How does a nanobody grip a surface where exposed strand backbone and greasy side chains lie among charges, mostly positive? Polar groups that give up water need new partners, and nonpolar groups need a close fit. That is the problem posed by this site on a Rieske 2Fe-2S domain-containing protein from Rhabdothermincola.

Target sequence: MGWTPVARSETVEPGAVVEITLDGREVVLWRGRSGVICVMDARCPHQWSPLGAEGRVDGDELVCTAHFWRFDREGCGTKVTVLGRRDPKADIRVHPSRERDGVVEVLLGTAQLEGPPQAEGGVAR

Starting nanobody: DVQLQESGGGLVQAGGSLRLSCAASGSIDRLYEIGWWRQAPGKEREFVARIFGGGLKQLADSVKGRFTISIDSAENTLALQMNRLKPEDTAVYYCFAYNGNTYWGQGTQVTVSS

A model of the two together, with the target as the first chain:
């Protein structure tokens, strides 16, 4: 168990969605209006849409623009009706993260490794 | 299930206006999207306009500035105001709704004569 450096903080600007691969797992790094870093799985739980391409930040939520599911920083999923009611939806996995000395770090667990560790740390592509 | 009924189609001269309505059987606030597609003879059905996400509106580029989409929540109806109509707007106009499943109305004919 350990904190893995994955990006420089400056590469994840407010409103940006940056996809990287960590230890065989695709994740997105983003920050909203709060400026707090958030790291999530890169695939929307609805229909596996790629959030690196389809994700947009709105306030402190990440919006999957394929079908407009929204995820807060805790990964809680919702969808908004035509007139504004929020319905609960499936959650997305959030990976513990922090910023230290201008570097984004992610706490990688050992539960589900999908292949050999990456040779280089995650840097936004 | 959501049932949708269009009305307001007809024949109009180029440059004229029409207002389409779509009545929904259930509350519109149970829907994630509601809008309009159209199909001209021999062509694939094409997107016209939708409302989603708490009142966000999207219109196809071919109709921006000429068509306005709106909801009357008290009447539980969707409207499409079509101004400055062109012969190429001639089509069957379909109301659609999405709540996790997609529902279509039977369509209303709009014919724009030159």
């Amino acid at each position: 168990m350990g904190w893995t450096p994955v990006a420089r903080s400056e590469t994840v600007e407010p409103g940006a969605v940056v996809e990287i691969t960590l230890d065989g797992r695709e994740v997105v790094l983003w920050r909203g209006r709060s400026g707090v870093i958030c790291v999530m799985d890169a695939r929307c739980p609805h229909q596996w849409s790629p959030l690196g391409a389809e994700g947009r930040v709105d306030g402190d939520e990440l919006v999957c623009t394929a079908h407009f599911w929204r995820f807060d920083r805790e990964g809680c999923g919702t969808k908004v009706t035509v007139l504004g009611r929020r319905d609960p939806k499936a959650d997305i996995r959030v990976h513990p993260s922090r910023e230290r000395d201008g570097v984004v770090e992610v706490l990688l667990g050992t539960a589900q490794l999908e292949g050999p560790p990456q040779a280089e740390g995650g840097v936004a592509r | 299930d959501v049932q949708l009924q269009e009305s307001g189609g007809g024949l109009v001269q180029a440059g004229g206006s029409l207002r389409l309505s779509c009545a929904a059987s259930g509350s519109i606030d149970r829907l994630y999207e509601i809008g309009w597609w159209r199909q001209a003879p021999g062509k694939e059905r094409e997107f016209v306009a939708r409302i989603f996400g708490g009142g966000l509106k999207q219109l196809a580029d071919s109709v921006k500035g000429r068509f306005t989409i709106s909801i009357d929540s008290a009447e539980n109806t969707l409207a499409l105001q079509m101004n400055r109509l062109k012969p190429e707007d001639t089509a069957v106009y379909y109301c659609f709704a999405y709540n996790g499943n997609t529902y279509w109305g039977q369509g209303t004919q709009v014919t724009v004569s030159s």

All structures here are computed, and each change in binding is a model's judgment of the interface, not a measurement. Numbering runs sequentially along each chain, without an antibody scheme. Each trial alters the template, meaning the best design so far, and all substitutions are in the binder.

At the start, the binder's CDR1 and CDR2 loops meet the target stretch from Lys79 to Asp87, while framework Ile71 rests against target Val82 and Leu83.

Q: What do R30I, L31G and Y32H do in CDR1?

A: They give a far poorer predicted binder, with no reliable pose. In the template, Leu31 forms a backbone hydrogen bond with target Val82, and Tyr32 lies against target Lys79, Thr81 and Asp87, hydrogen bonding to Asp87. Removing Arg30 from beside target Arg85 should ease repulsion, but a flexible glycine and a smaller ring may cost more.

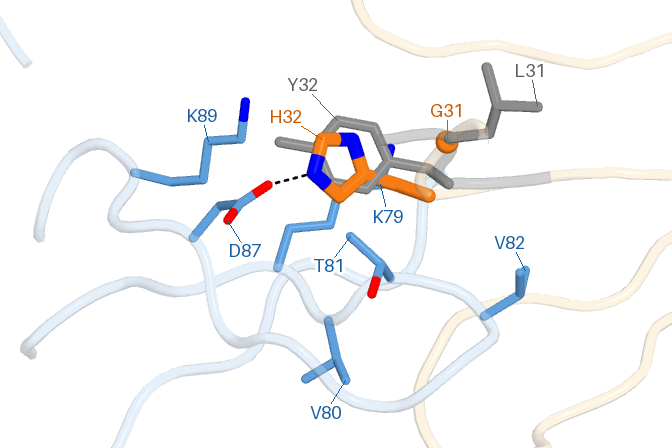
Y32H and L31G near target Lys79, Val82 and Asp87, with old side chains gray, new ones orange and target residues blue. Each close-up shows one of several predicted models, with close polar atoms joined by dashes; some don't hold up in repeat predictions, and the text doesn't count them.

Q: How does Y32K fare with G54N and K57T in CDR2?

A: This is a much poorer predicted binder, and its placement is uncertain. Lysine trades the Tyr32 ring for a positive charge near target Lys79. Gly54 had bonded through its backbone to target Thr81, while Lys57 had no consistent partner. The three effects cannot be separated.

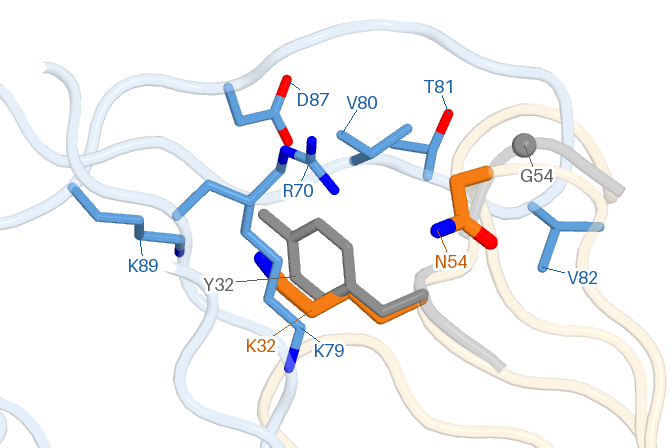
Y32K and G54N with target Arg70, Lys79, Thr81 and Asp87.

Q: What follows from L31D, E33G and F52S?

A: A far poorer predicted binder results, without a dependable pose. Leu31 and Glu33 of CDR1 had both met target Val82, the latter only lightly, and Phe52 of CDR2 had rested on target Phe68. Losing two nonpolar side chains plausibly weakens both loops' hold.

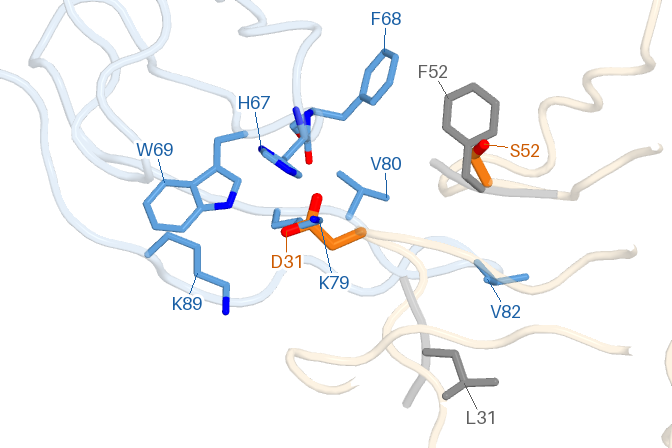
L31D and F52S with target Phe68, Val80 and Val82.

Q: What about R30N, G54S and G55I?

A: Predicted binding is about the same, so the template stays. Asn30 replaces a like-charge encounter with a hydrogen bond to target Arg85. Ser54 and Ile55 preserve the glycines' backbone bonds to target Thr81 and Val82, so these bonds do not require glycine.

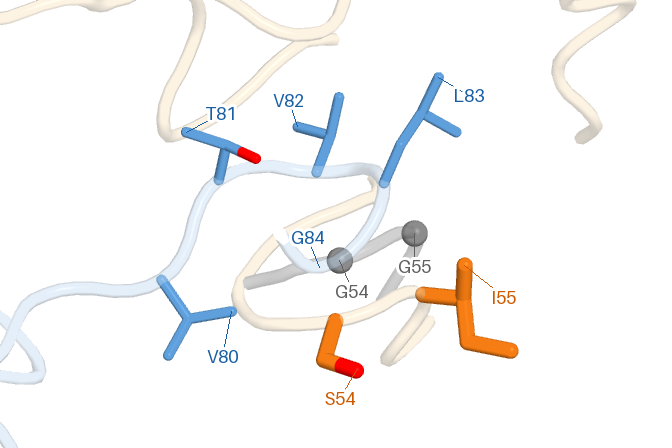
G54S and G55I beside target Thr81, Val82 and Leu83.

Q: What does D29H do alone in CDR1?

A: It makes a better predicted binder and becomes the template. Asp29 had hydrogen bonded to target Thr81, Leu83 and Arg85, whereas His29 only brushes them. Binder Leu56 gains contact with target Val63 and Phe68, but Ile28 loosens from target Val82, and Gly54 and Gly55 lose their backbone bonds. These contacts do not readily explain the gain.

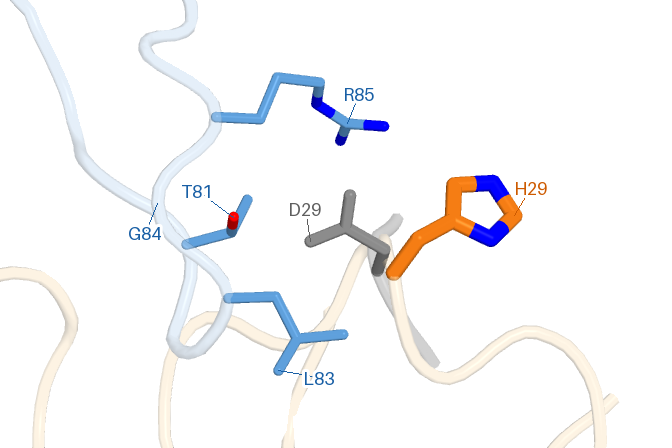
D29H with target Thr81, Leu83 and Arg85.

Q: How do R30N, G54W, L56R and Y98D perform together?

A: The variant is a better predicted binder, and all four carry forward. Asn30 hydrogen bonds to target Arg85. Where Gly54 made only glancing contact, Trp54 lies against target Arg70, Val80 and Gly84 and bonds through its backbone to Thr81 and Val82. Arg56 exchanges leucine's packing for a salt bridge with target Asp58, though it nears Arg70. In CDR3, Asp98 pairs with target Lys79, where Tyr98 had leaned on Arg125.

Binder Gly55 also regains its bond to target Val82, while Phe52 leaves target Phe68. Added packing and charge pairing probably help, but no substitution is isolated.

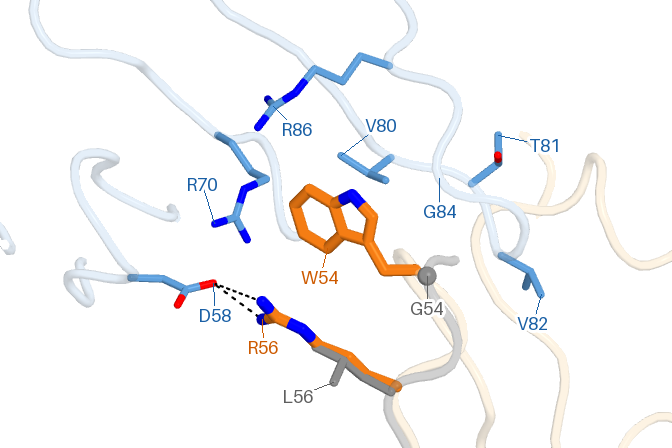
G54W and L56R with target Asp58, Arg70, Val80 and Gly84.

Q: What comes of L31F, Y32R, G53R and R56G?

A: The result is a far poorer predicted binder that the model cannot place securely. Template Tyr32 now hydrogen bonds to target Lys89 as well as Asp87. Losing it and the Arg56 salt bridge, while adding arginines near a positive surface, could account for the fall.

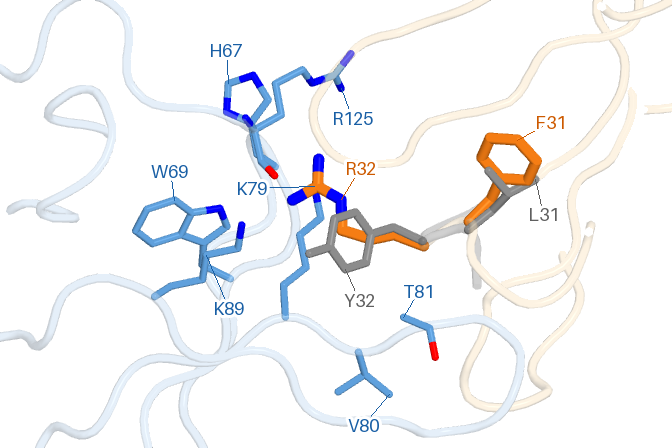
Y32R and L31F with target Lys79, Val80 and Thr81.

Q: And L31N, Y32S, R56S and D98E?

A: Again the design is a much poorer predicted binder, with no trustworthy pose. Serine can hydrogen bond, but lacks the reach and broad face of Tyr32. Ser56 gives up the charge that paired with target Asp58, while Glu98 keeps its charge on a longer arm. Individual costs are unknown.

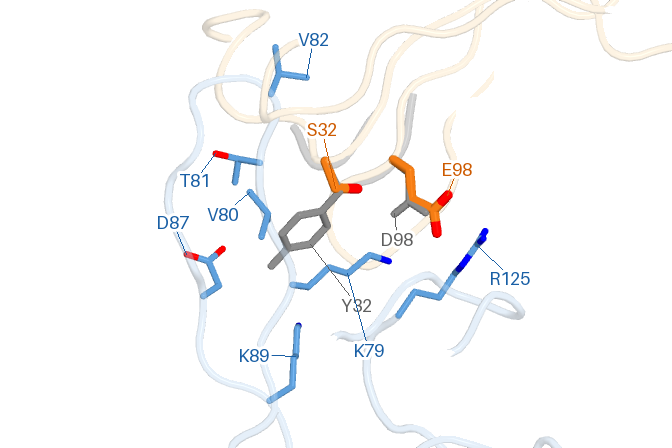
Y32S and D98E with target Lys79, Asp87 and Lys89.

Q: What happens with H29D, N30D, Y32D and G100D?

A: Four new acids yield a far poorer predicted binder of uncertain orientation. They replace His29 at target Leu83, Asn30 at Arg85, Tyr32 at Asp87 and the marginal CDR3 residue Gly100. Despite the site's positive charges, Asp32 might repel target Asp87, and it lacks a ring for packing.

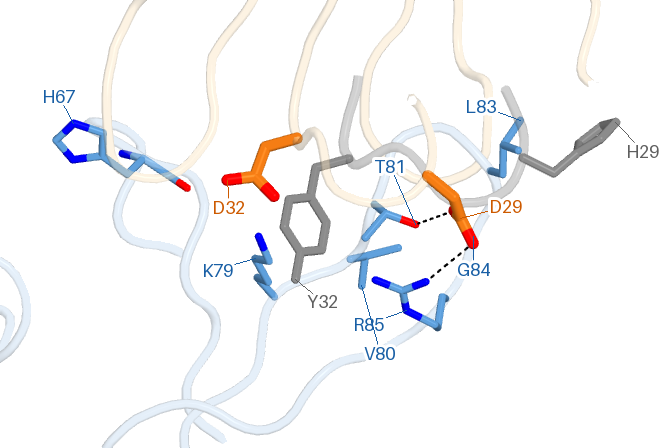
Y32D and H29D with target Lys79, Thr81, Leu83 and Arg85.

Q: How does the set N30D, L31F, R56D and D98Y compare?

A: It is a far poorer predicted binder, and no convincing pose emerges. Asp30 could in principle pair with target Arg85. However, Asp56 reverses the charge facing target Asp58, Tyr98 cannot form the salt bridge to target Lys79, and the bulkier Phe31 may disturb CDR1.

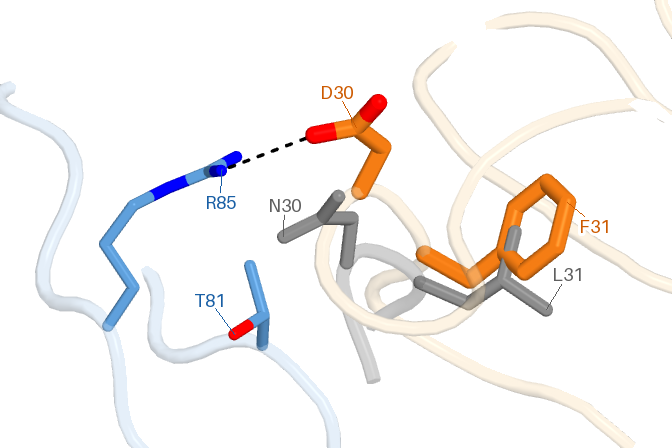
N30D and L31F with target Thr81 and Arg85.

Q: What is the effect of I28T, L31I and G53P?

A: They produce a much poorer predicted binder with an unresolved pose. Ile28 and Gly53 had only skimmed the target around Val82. Proline restricts the backbone, and isoleucine branches close to it, so either might distort the loops that bond to this strand.

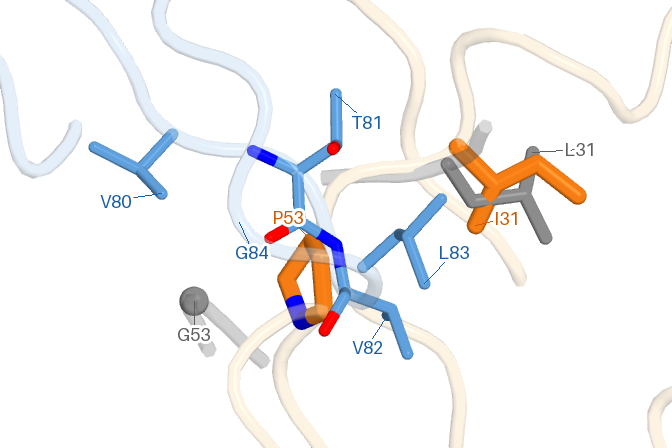
G53P and L31I with target Val80, Thr81 and Val82.

Q: What does G55D do by itself?

A: It is a poorer predicted binder, although the backbone bond to target Val82 survives. Binder Trp54 shifts from target Arg70 and Val80 to Leu83, and Asp98 loses target Lys79. New packing by binder Ile28 and Phe52 apparently does not compensate. Since isoleucine was tolerated here in an earlier combination, charge seems a likelier cause than size.

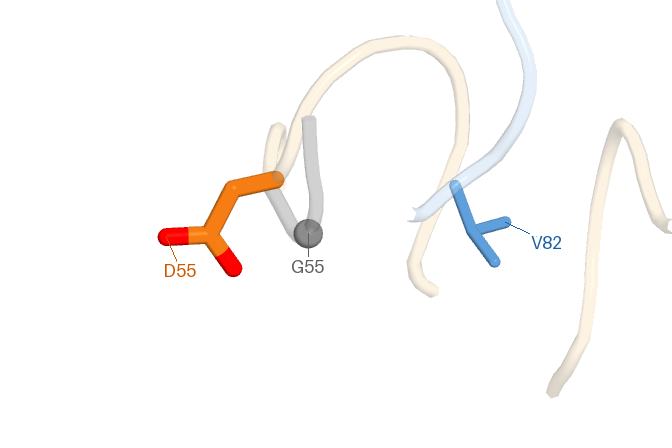
G55D beside target Val82.

Q: And Y32I by itself?

A: This one substitution makes a far poorer predicted binder, leaving no credible pose. Tyr32 had lain across target Lys79, Val80, Thr81 and Asp87, hydrogen bonding to Asp87 and Lys89. Isoleucine offers neither a flat ring nor a hydroxyl, so greasiness appears insufficient. Losing Tyr32 may also explain the earlier combinations that replaced it.

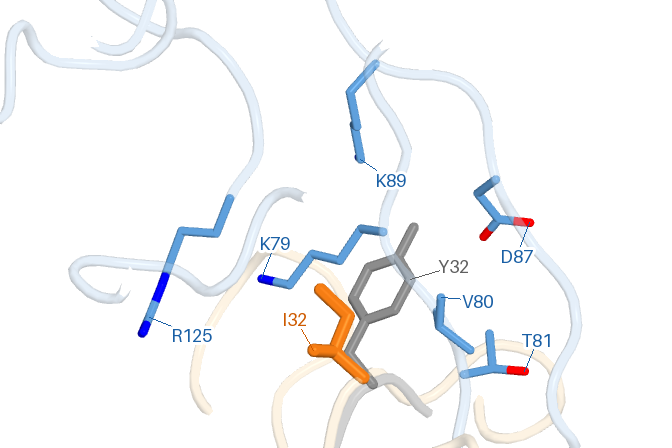
Y32I with target Lys79, Thr81, Asp87 and Lys89.

Q: Where do I28M, R50T and G53E lead?

A: They lead to a better predicted binder, the new template. Unlike Gly53, Glu53 forms a salt bridge with target Arg70 and presses against Val80. Met28 grazes target Leu83, and Thr50 drops arginine's faint contact with target Phe68. Binder Phe52 returns to that ring and Tyr32 gains packing with target Lys89, though Asp98 loses target Lys79. The new salt bridge is a plausible contributor, but is not tested alone.

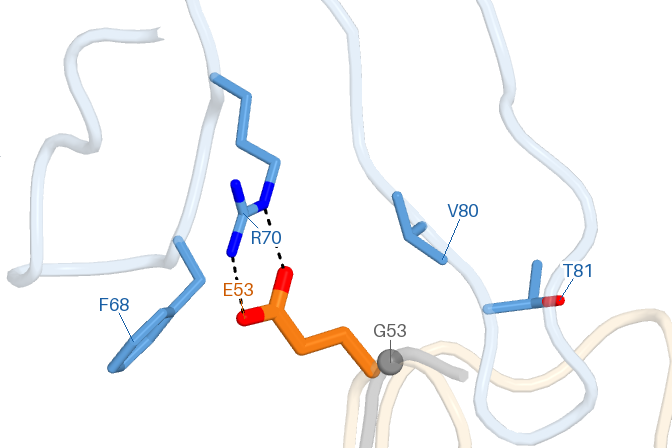
G53E with target Phe68, Arg70 and Val80.

Q: What does the reversal M28I do?

A: It is neither a better nor a poorer predicted binder, and Met28 stays. A light touch on target Leu83 becomes one on Val82, with binder Trp54 gaining contacts as His29 and Ser73 lose some. The preceding gain therefore probably comes from R50T, G53E or both.

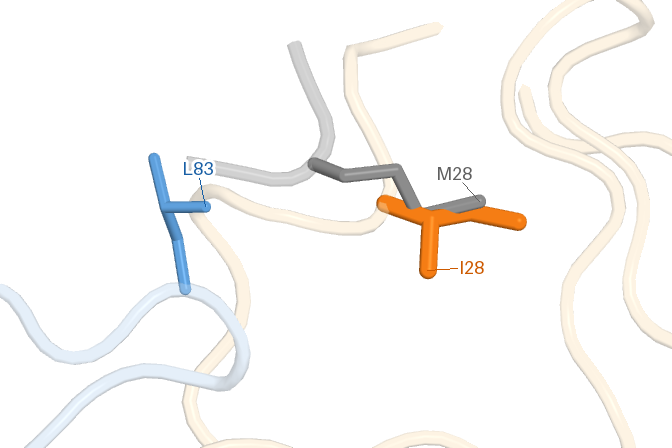
M28I near target Leu83.

Q: What if M28I is joined by L31R and G100S?

A: The design becomes a far poorer predicted binder, lacking a settled pose. M28I was neutral alone and Gly100 had only brushed target Arg125, so suspicion falls on Arg31. Leu31 bonds to target Val82 through its backbone, and its side chain may help hold that backbone in position.

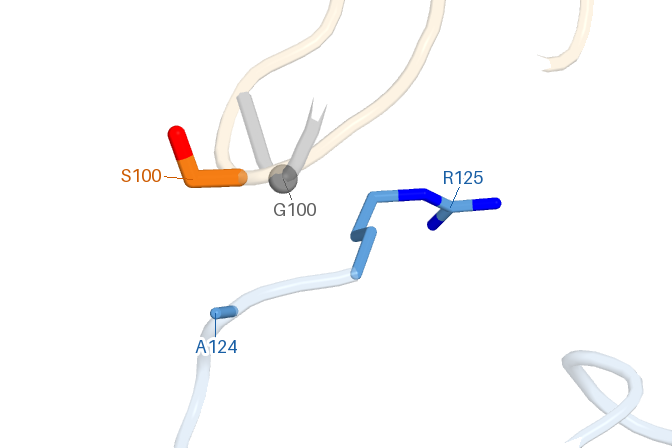
G100S near target Ala124 and Arg125.

Q: What is the outcome of H29D, N30S, E53A and W54G?

A: A far poorer predicted binder emerges, with its pose still defined. Asp29 hydrogen bonds to target Thr81, but Ser30 loses the bond to Arg85 and Ala53 the salt bridge to Arg70. Gly54 keeps the backbone bond to target Thr81 without tryptophan's packing against Arg70 and Val80. This suggests that backbone pairing needs side-chain support.

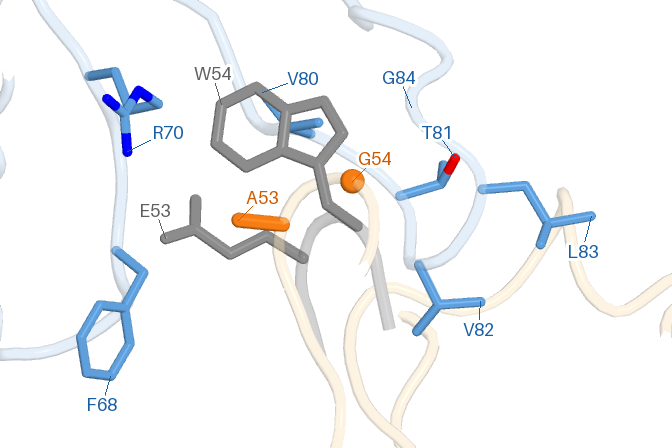
W54G and E53A with target Arg70, Val80 and Thr81.

The best design overall carries I28M, D29H, R30N, R50T, G53E, G54W, L56R and Y98D. It is a far better predicted binder than the start, with a confidently modelled interface.

Final nanobody: DVQLQESGGGLVQAGGSLRLSCAASGSMHNLYEIGWWRQAPGKEREFVATIFEWGRKQLADSVKGRFTISIDSAENTLALQMNRLKPEDTAVYYCFADNGNTYWGQGTQVTVSS

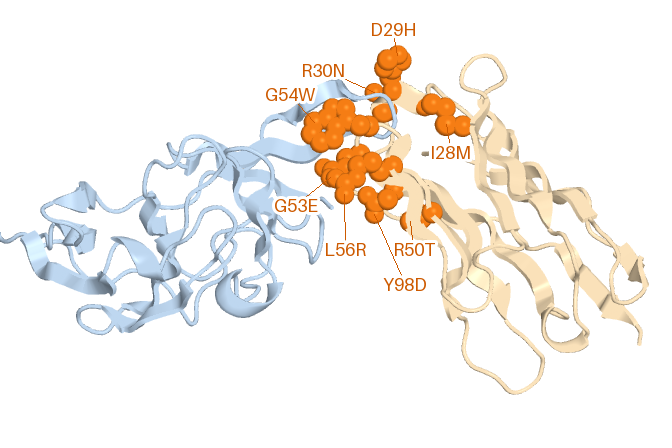
The final complex, with the target pale blue, the binder pale orange and side chains that differ from the start as orange spheres.

The predictions favor a binder whose backbone at positions 31, 54 and 55 pairs with target Thr81 and Val82. The clearest side-chain preference is Tyr32, with a ring to cover the target strand and a hydroxyl for Asp87 and Lys89. Leu31 is worth keeping, although it is only ever replaced alongside other residues.

Around that core, they favor histidine over aspartate at 29, near target Leu83. With support from combinations, they also favor a neutral hydrogen-bonding residue at 30 for target Arg85, an aromatic at 52 for Phe68, and an acid at 53 beside a large aromatic at 54 for Arg70 and Val80. The charges at 56 and 98 are less certain: in the final model, Arg56 sits near target Arg70 without its Asp58 salt bridge, and Asp98 pairs with target Arg125. Position 28 accepts methionine or isoleucine.

The predictions argue against replacing Tyr32, placing aspartate at 55, stripping the side chains from 53 and 54, or adding acids without a specific positive partner.